# Substitutions in a nanobody against a lipocalin-like protein

Our target was a lipocalin-like domain-containing protein from Azospirillum. The site lay mostly across its strands, where hydrophobic side chains sat among threonines and glutamates. All structures and binding outcomes here were computed, and none was measured in an assay.

The target sequence: MTAARRCKVLGKWRLTEADQWDRAYLDLVEPAYIRFDEDGRSEMVFGALQADLGCETGVSIIFFDFEGNDEMTSIHGTGTAELAEDESLEVEISIHHGDEILIKAHRW

The starting nanobody: EVQLVESGGGLVQPGGSLTLSCAASGFTVSTAIMAWYRQAPGKKRELVAGISRYGGLYYMDSVKGRFTISRDNAKNSVYLQMNSLRAEDTAVYYCAAFVTLGGRLRLYWGQGTLVTVSS

This is the structural model for those sequences.
């Protein structure tokens, strides 16, 4: 039975590798993740960062804006999440006036 | 050095067409996520269309069926074909690229090209 056609990036993803941070930092507060929901309650958590996402959804890619906190500091920015051929997720984040981060994820 | 140079903007009447071009240098467009954003006066910049490194496509709802994003790897360029233009499409259009070079991610923006849809 075939699942309904919709964005292949929807769901919860475990963030496992980052270009600038080791796994201990990614999971500083809790196991790092990004979750894409159809009803607009998408979010991500890694390190000390927590953010809500506003998503623009393609078939195998999501473009998103985010707003949240890194520790006590309000942050916002933009990002992408793209399904790779090996079924992993490539997440690219640009924090406004901050870092740009490449993160690899697996479905959780 | 990475650069994105937009061109093709101008004044056009409602119902008209324009083709925007984004010429890239310093990276290969097929290895990046490429997108067109626009910003109208007094409004937030918004995503218009995107093309993934794996060929995936995105269009904002108001432009579906009217705009087409495409990539020409031989010219290392990305295009936005805009048909059936409306006054609401008036904005500065920006080419953007999420580029990974040497294992490091960087978001690059062009300088923008103005599209004015007016009688």
């Amino acid at each position: 039975m075939t699942a309904a056609r919709r964005c292949k990036v929807l769901g919860k993803w475990r963030l496992t590798e980052a270009d600038q941070w080791d796994r201990a930092y990614l999971d500083l507060v809790e196991p790092a993740y990004i979750r894409f929901d159809e009803d607009g309650r998408s979010e991500m958590v890694f390190g000390a960062l927590q953010a809500d996402l506003g998503c623009e959804t393609g078939v195998s890619i999501i473009f998103f804006d985010f707003e949240g906190n890194d520790e006590m500091t309000s942050i916002h920015g933009t990002g992408t999440a793209e399904l790779a051929e090996d079924e992993s997720l490539e997440v690219e984040i640009s924090i406004h006036h901050g870092d740009e981060i490449l993160i690899k994820a697996h479905r959780w | 050095e990475v650069q994105l140079v937009e061109s093709g903007g101008g004044l056009v009447q409602p119902g008209g067409s324009l083709t925007l071009s984004c010429a890239a240098s310093g990276f290969t467009v097929s290895t990046a996520i490429m997108a067109w954003y626009r910003q109208a006066p007094g409004k937030k910049r918004e995503l218009v269309a995107g093309i993934s490194r794996y060929g995936g496509l995105y269009y904002m709802d108001s432009v579906k069926g009217r705009f087409t994003i495409s990539r020409d790897n031989a010219k290392n360029s990305v295009y936005l074909q805009m048909n059936s233009l409306r006054a609401e499409d008036t904005a500065v259009y920006y080419c953007a690229a999420f580029v990974t070079l040497g294992g490091r991610l960087r978001l690059y923006w062009g300088q923008g090209t103005l599209v004015t849809v007016s009688s």

Numbering runs sequentially along each chain, without an antibody scheme. Each design made one substitution in the parent sequence, meaning the best nanobody so far.

## 1. G103H

Binder G103, in CDR3, only grazed target D19. With histidine, the predicted effect was negative. That contact stayed marginal and binder L105 added one with target I93, which did not explain the loss.

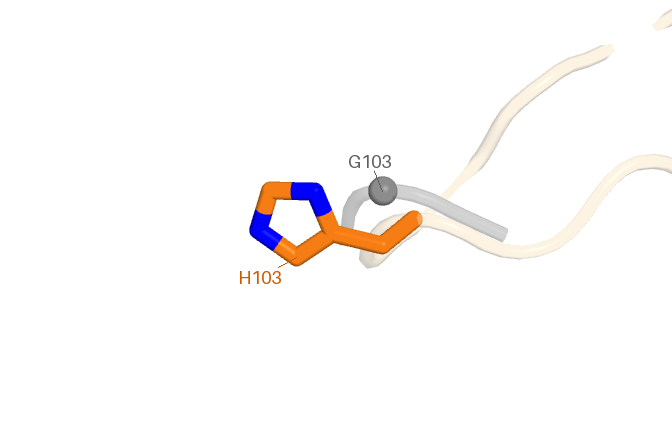
G103H, with old in gray and new in orange; target residues, blue elsewhere, are too distant to appear. These views use one predicted model apiece and draw its polar contacts as dashes; the description keeps to bonds found in a majority of the models.

## 2. G50L

In CDR2, G50 lay at the edge of contact with target F63. Leucine brought a large predicted loss. The variant could not be placed reliably, perhaps because there was no room for a side chain here.

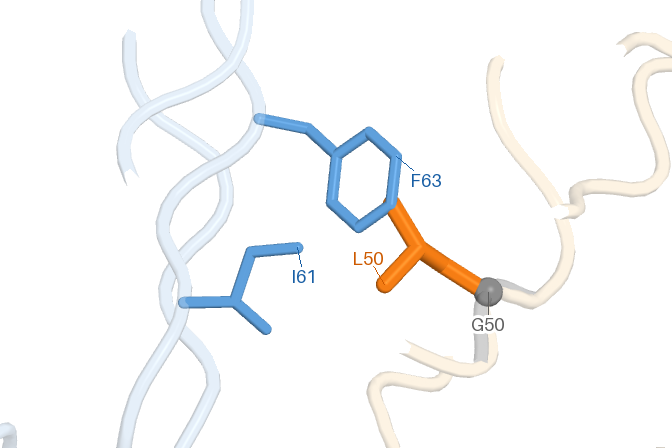
G50L laid onto the parent's pose, beside target I61 and F63.

## 3. L105R

L105, in CDR3, rested against target E92, E100, I101 and L102. Predicted affinity fell sharply with arginine, and the binding geometry was uncertain. Despite the nearby acids, a positive charge apparently could not replace leucine's nonpolar packing.

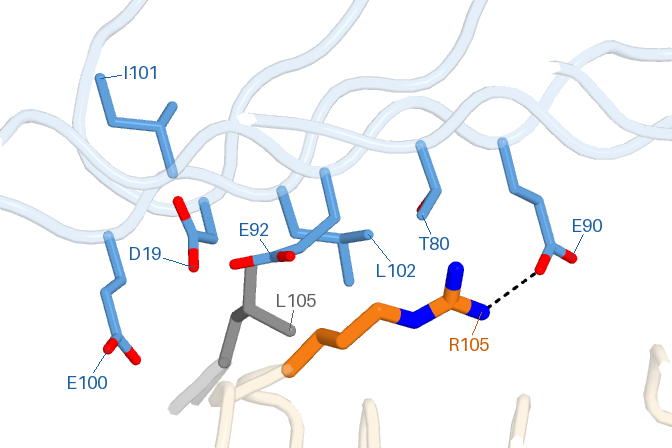
L105R near target E92, E100, I101 and L102.

## 4. I33M

In CDR1, I33 sat on target I61, F63 and T80. The methionine design was predicted to bind far worse. No dependable pose emerged, but a flexible chain may have suited this patch less than compact, branched isoleucine.

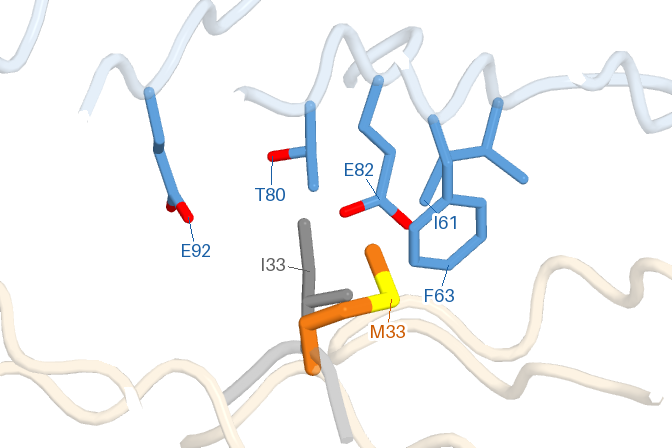
I33M beside target I61, F63 and T80.

## 5. S52G

S52, in CDR2, hydrogen-bonded to target E82. Glycine gave a large predicted gain, and this design became the parent sequence.

G52 itself hardly met the target, but the backbone of binder R53, G55 and G56 now hydrogen-bonded to E82. Removing the serine probably let the loop settle around the carboxylate, a good acceptor for backbone amides. This apparently outweighed the contacts that binder F98 and L107 lost with target E92 and S94, respectively.

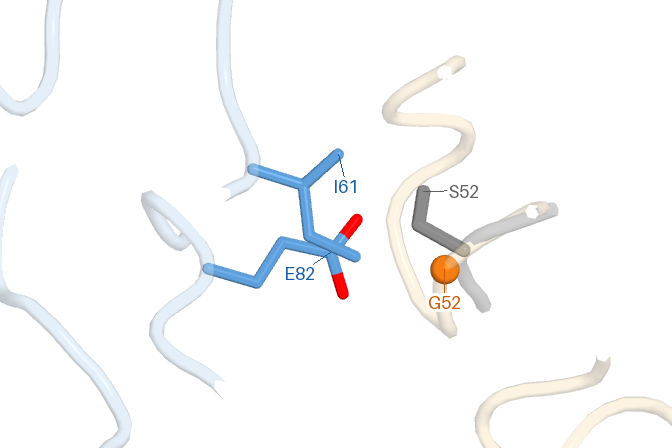
S52G with target I61 and E82.

## 6. Y58D

Y58, in CDR2, hydrogen-bonded to target E56 and lay against E56, T57, G58 and F63. With aspartate, predicted affinity fell.

D58 kept those neighbors and bonded to the target backbone at G58 and F63. However, binder G55 and G56 lost their bonds to target E82, and binder D61 approached the like-charged target E56. Repulsion and a disturbed loop may both have contributed.

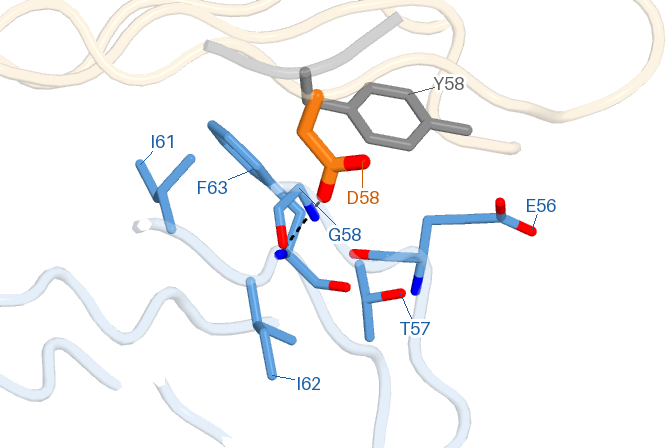
Y58D among target E56, T57, G58 and F63.

## 7. R53H

In CDR2, R53 formed a salt bridge with target E92 and a backbone hydrogen bond to E82. Histidine left predicted binding about the same and was not kept. It preserved the backbone bond and hydrogen-bonded to E92, suggesting that a polar partner could stand in for the salt bridge.

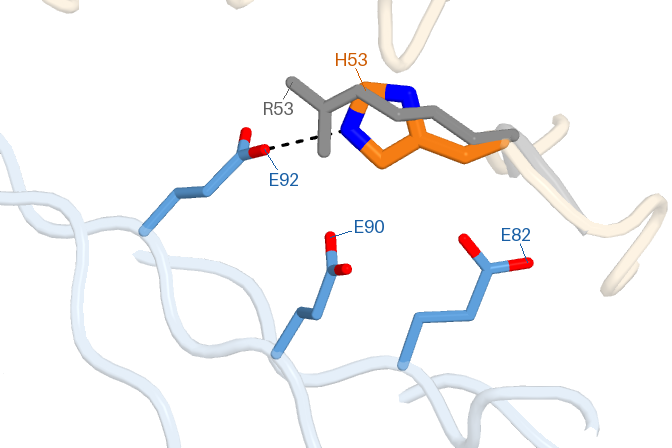
R53H with target E82, E90 and E92.

## 8. G56M

The backbone of binder G56, in CDR2, bonded to target E82. Methionine had a strongly negative predicted effect. It reached target V59 and S60, and salt bridges formed elsewhere, but binder positions 55 and 56 lost their bonds to E82. The loop's shape probably depended on glycine.

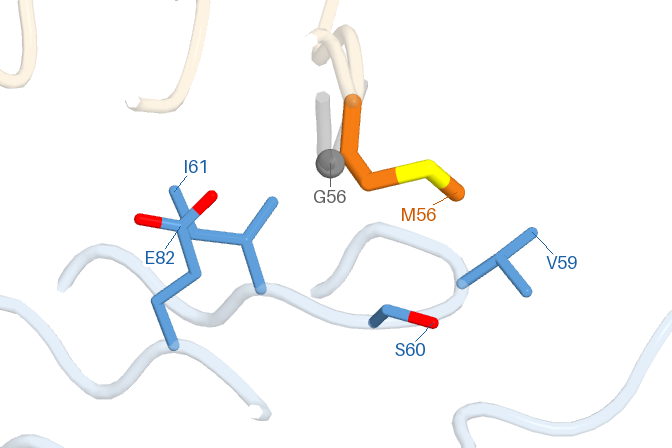
G56M beside target V59, S60, I61 and E82.

## 9. L57V

Next in CDR2, L57 brushed target G58, V59 and I61. Valine was neutral in the prediction, so the parent stayed. Its contacts were equally faint, suggesting a minor role for this side chain, although binder G55 lost its bond to target E82.

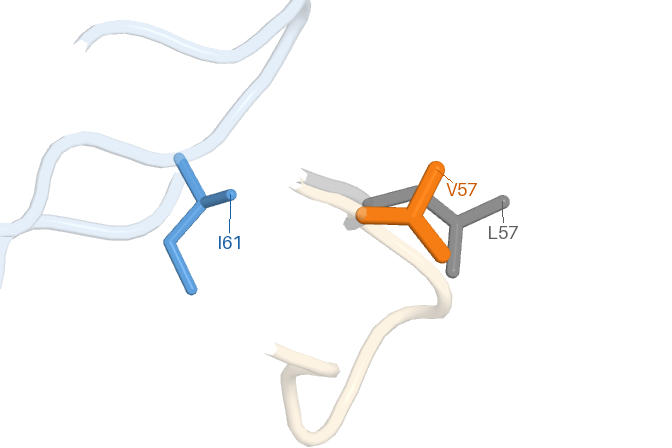
L57V next to target I61.

## 10. G56L

Leucine now replaced binder G56, whose backbone bonded to target E82. The predicted loss was large. The model gave no trustworthy arrangement, though a side chain may again have distorted the turn.

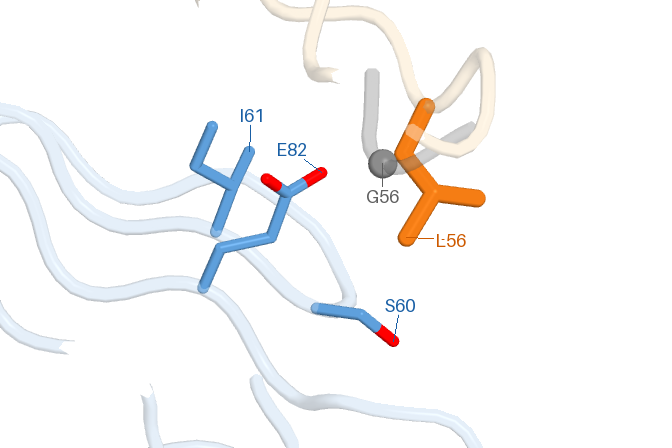
G56L near target S60, I61 and E82.

## 11. Y58F

This substitution removed the hydroxyl of binder Y58, a hydrogen-bond partner of target E56. Predicted affinity held steady, and tyrosine was retained. Phenylalanine lost the bond but still covered target E56, T57, G58 and F63, so the ring seemed to matter more than the hydroxyl.

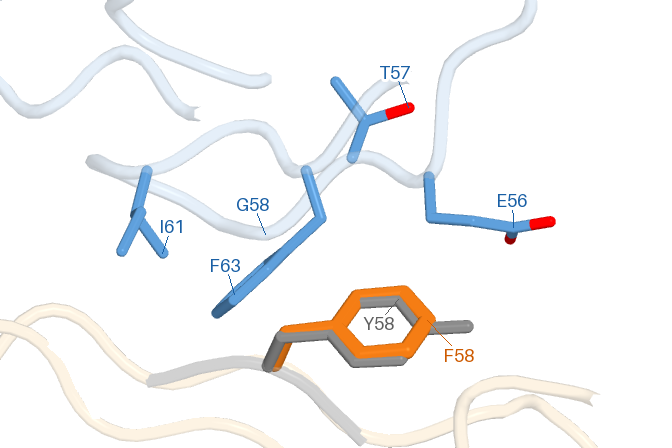
Y58F among target E56, T57, G58 and F63.

## 12. I33Y

Tyrosine replaced binder I33 over target I61, F63 and T80. Predicted affinity dropped steeply. Y33 reached target E82 and E92 and hydrogen-bonded to E82, but no longer touched F63. The larger, more polar side chain probably fitted this patch poorly.

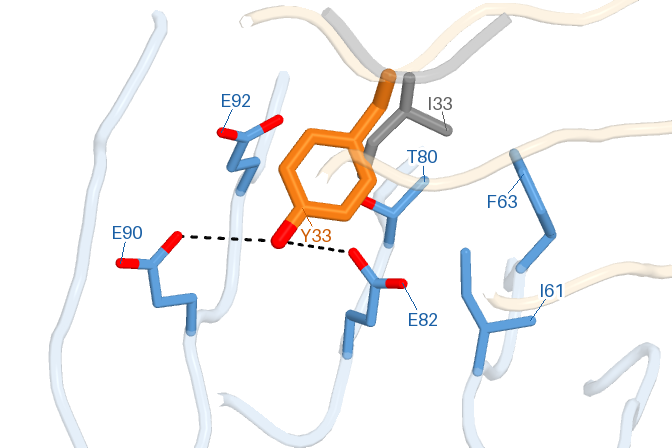
I33Y with target I61, F63, T80, E82 and E92.

## 13. R106Y

In CDR3, R106 made only glancing contact with target E100. Tyrosine made little difference to predicted binding and was not carried forward. It found no consistent partner on the target, suggesting a peripheral position.

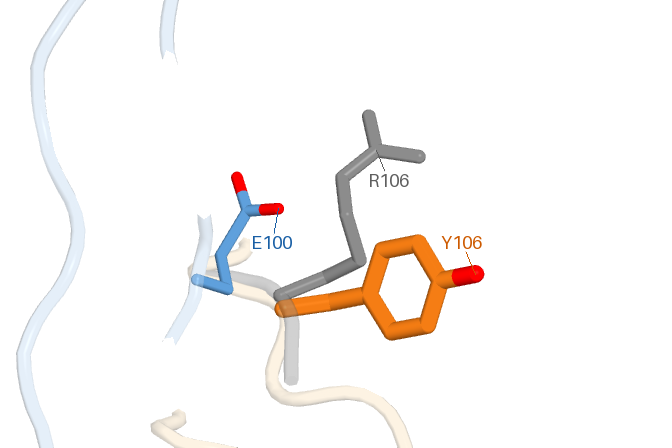
R106Y near target E100.

## 14. M34D

M34, in CDR1, scarcely reached target F63. The aspartate design was predicted to bind about as well, leaving the parent in place. D34 was just as remote, which probably explained the tolerance, though some contacts shifted elsewhere.

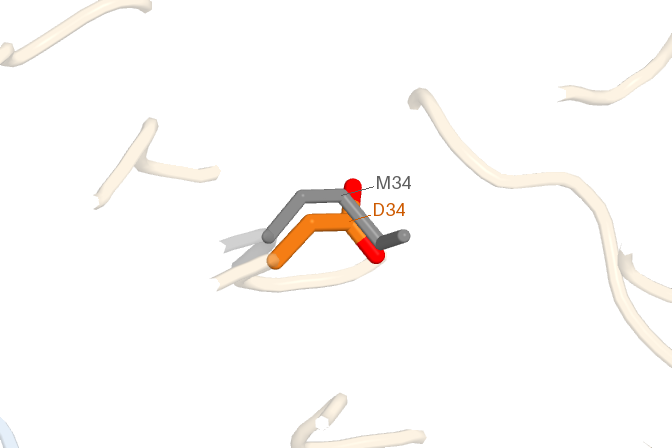
M34D, with no target residue close enough to be drawn.

## 15. T100M

Binder T100, in CDR3, skimmed target L102. With methionine, the predicted effect was neutral, and threonine stayed. M100 settled against L102, while binder R106 and L107 engaged target E100 and S94, respectively. Why these additions brought no gain was unclear.

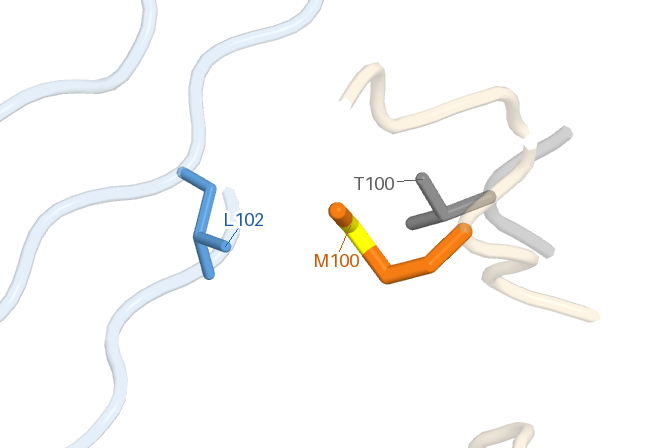
T100M beside target L102.

## 16. G56Y

Tyrosine took the place of binder G56, a backbone partner of target E82. The design was predicted to bind worse. The ring met target S60, I61, E82 and L83, but the backbone bonds from binder positions 55 and 56 disappeared. The new packing may have softened the loss relative to methionine and leucine.

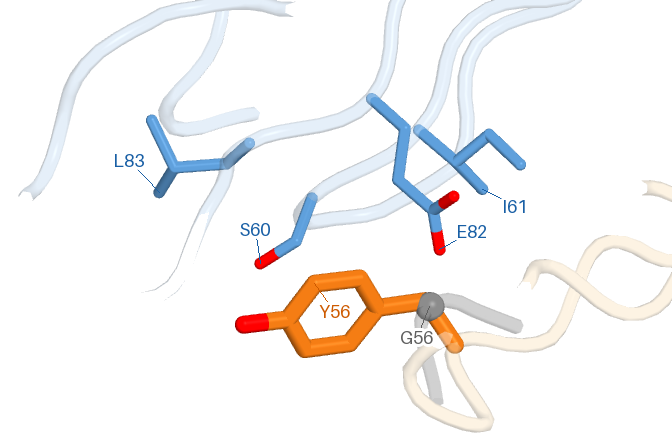
G56Y among target S60, I61, E82 and L83.

## 17. F98M

In CDR3, F98 leaned on target F63 and T80. Methionine left predicted affinity essentially unchanged, and the parent stood. It contacted target E92 instead, apparently an even trade.

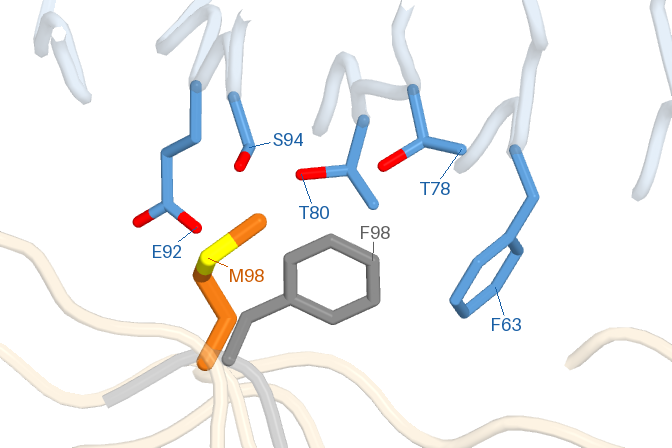
F98M with target F63, T80 and E92.

## 18. F98W

Tryptophan then replaced the same phenylalanine, beside target F63 and T80. Predicted affinity rose, and this design became the parent sequence. W98 spread across target T78, G79 and T80 and over to E92, I93 and S94. Its broad ring probably covered the small side chains of these strands more fully than phenylalanine or methionine could.

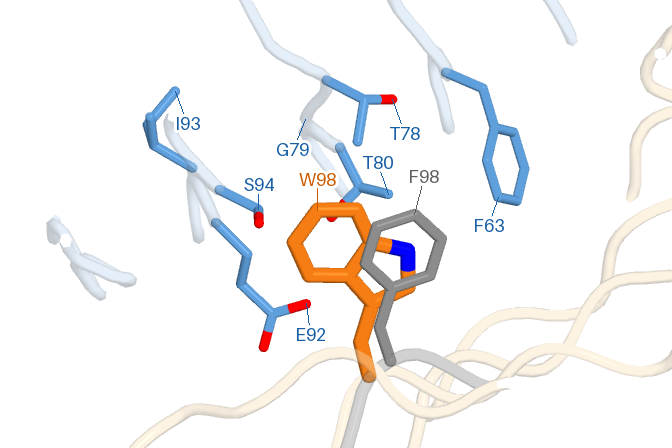
F98W with target T78, G79, T80, E92, I93 and S94.

## 19. I33F

Binder I33, still on target I61, F63 and T80, became phenylalanine. The result was a predicted loss. F33 kept those partners and added target E82, so the contacts alone gave no explanation. Taken with methionine and tyrosine, it suggested that isoleucine's shape mattered.

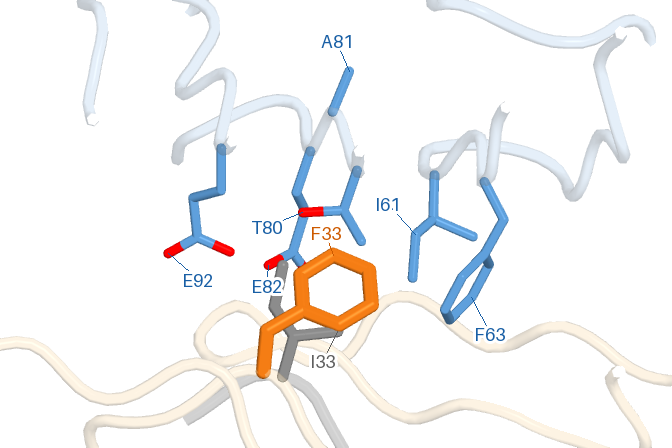
I33F beside target I61, F63, T80 and E82.

## The resulting design and the target's preferences

The best design carried S52G and F98W, and was predicted to bind far better than the start, with a confidently modelled interface.

Its sequence: EVQLVESGGGLVQPGGSLTLSCAASGFTVSTAIMAWYRQAPGKKRELVAGIGRYGGLYYMDSVKGRFTISRDNAKNSVYLQMNSLRAEDTAVYYCAAWVTLGGRLRLYWGQGTLVTVSS

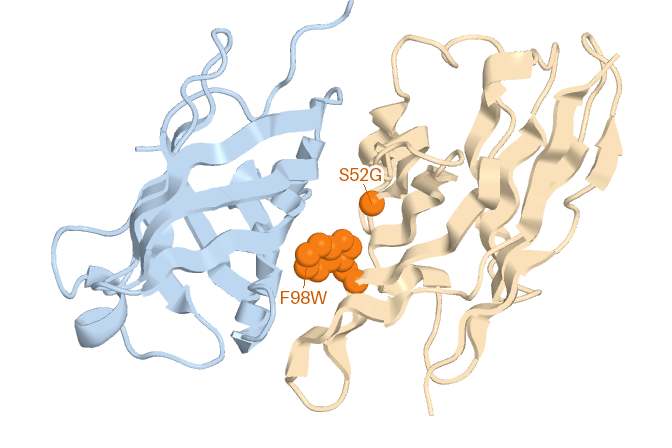
The whole complex, with the target pale blue, the binder pale orange, and S52G and F98W as orange spheres.

So what did this target want? The predictions favored a CDR2 loop that held target E82 through the backbone of binder residues 53 to 56, with glycine at both 52 and 56. Binder position 53 accepted arginine or histidine facing target E92, while binder Y54, never varied, hydrogen-bonded to target E90.

Around that loop, they favored well-fitted nonpolar side chains on the binder: isoleucine at 33 against target I61, F63 and T80, an aromatic ring at 58, tryptophan at 98 across the strands, and leucine at 105 against target I101 and L102.

They argued against bulk at binder positions 50 and 56, longer or aromatic side chains at 33, aspartate at 58, histidine at 103 and arginine at 105. On this acidic surface, added contacts or opposite charge did not ensure a predicted gain, and the shape of the fit appeared to matter more.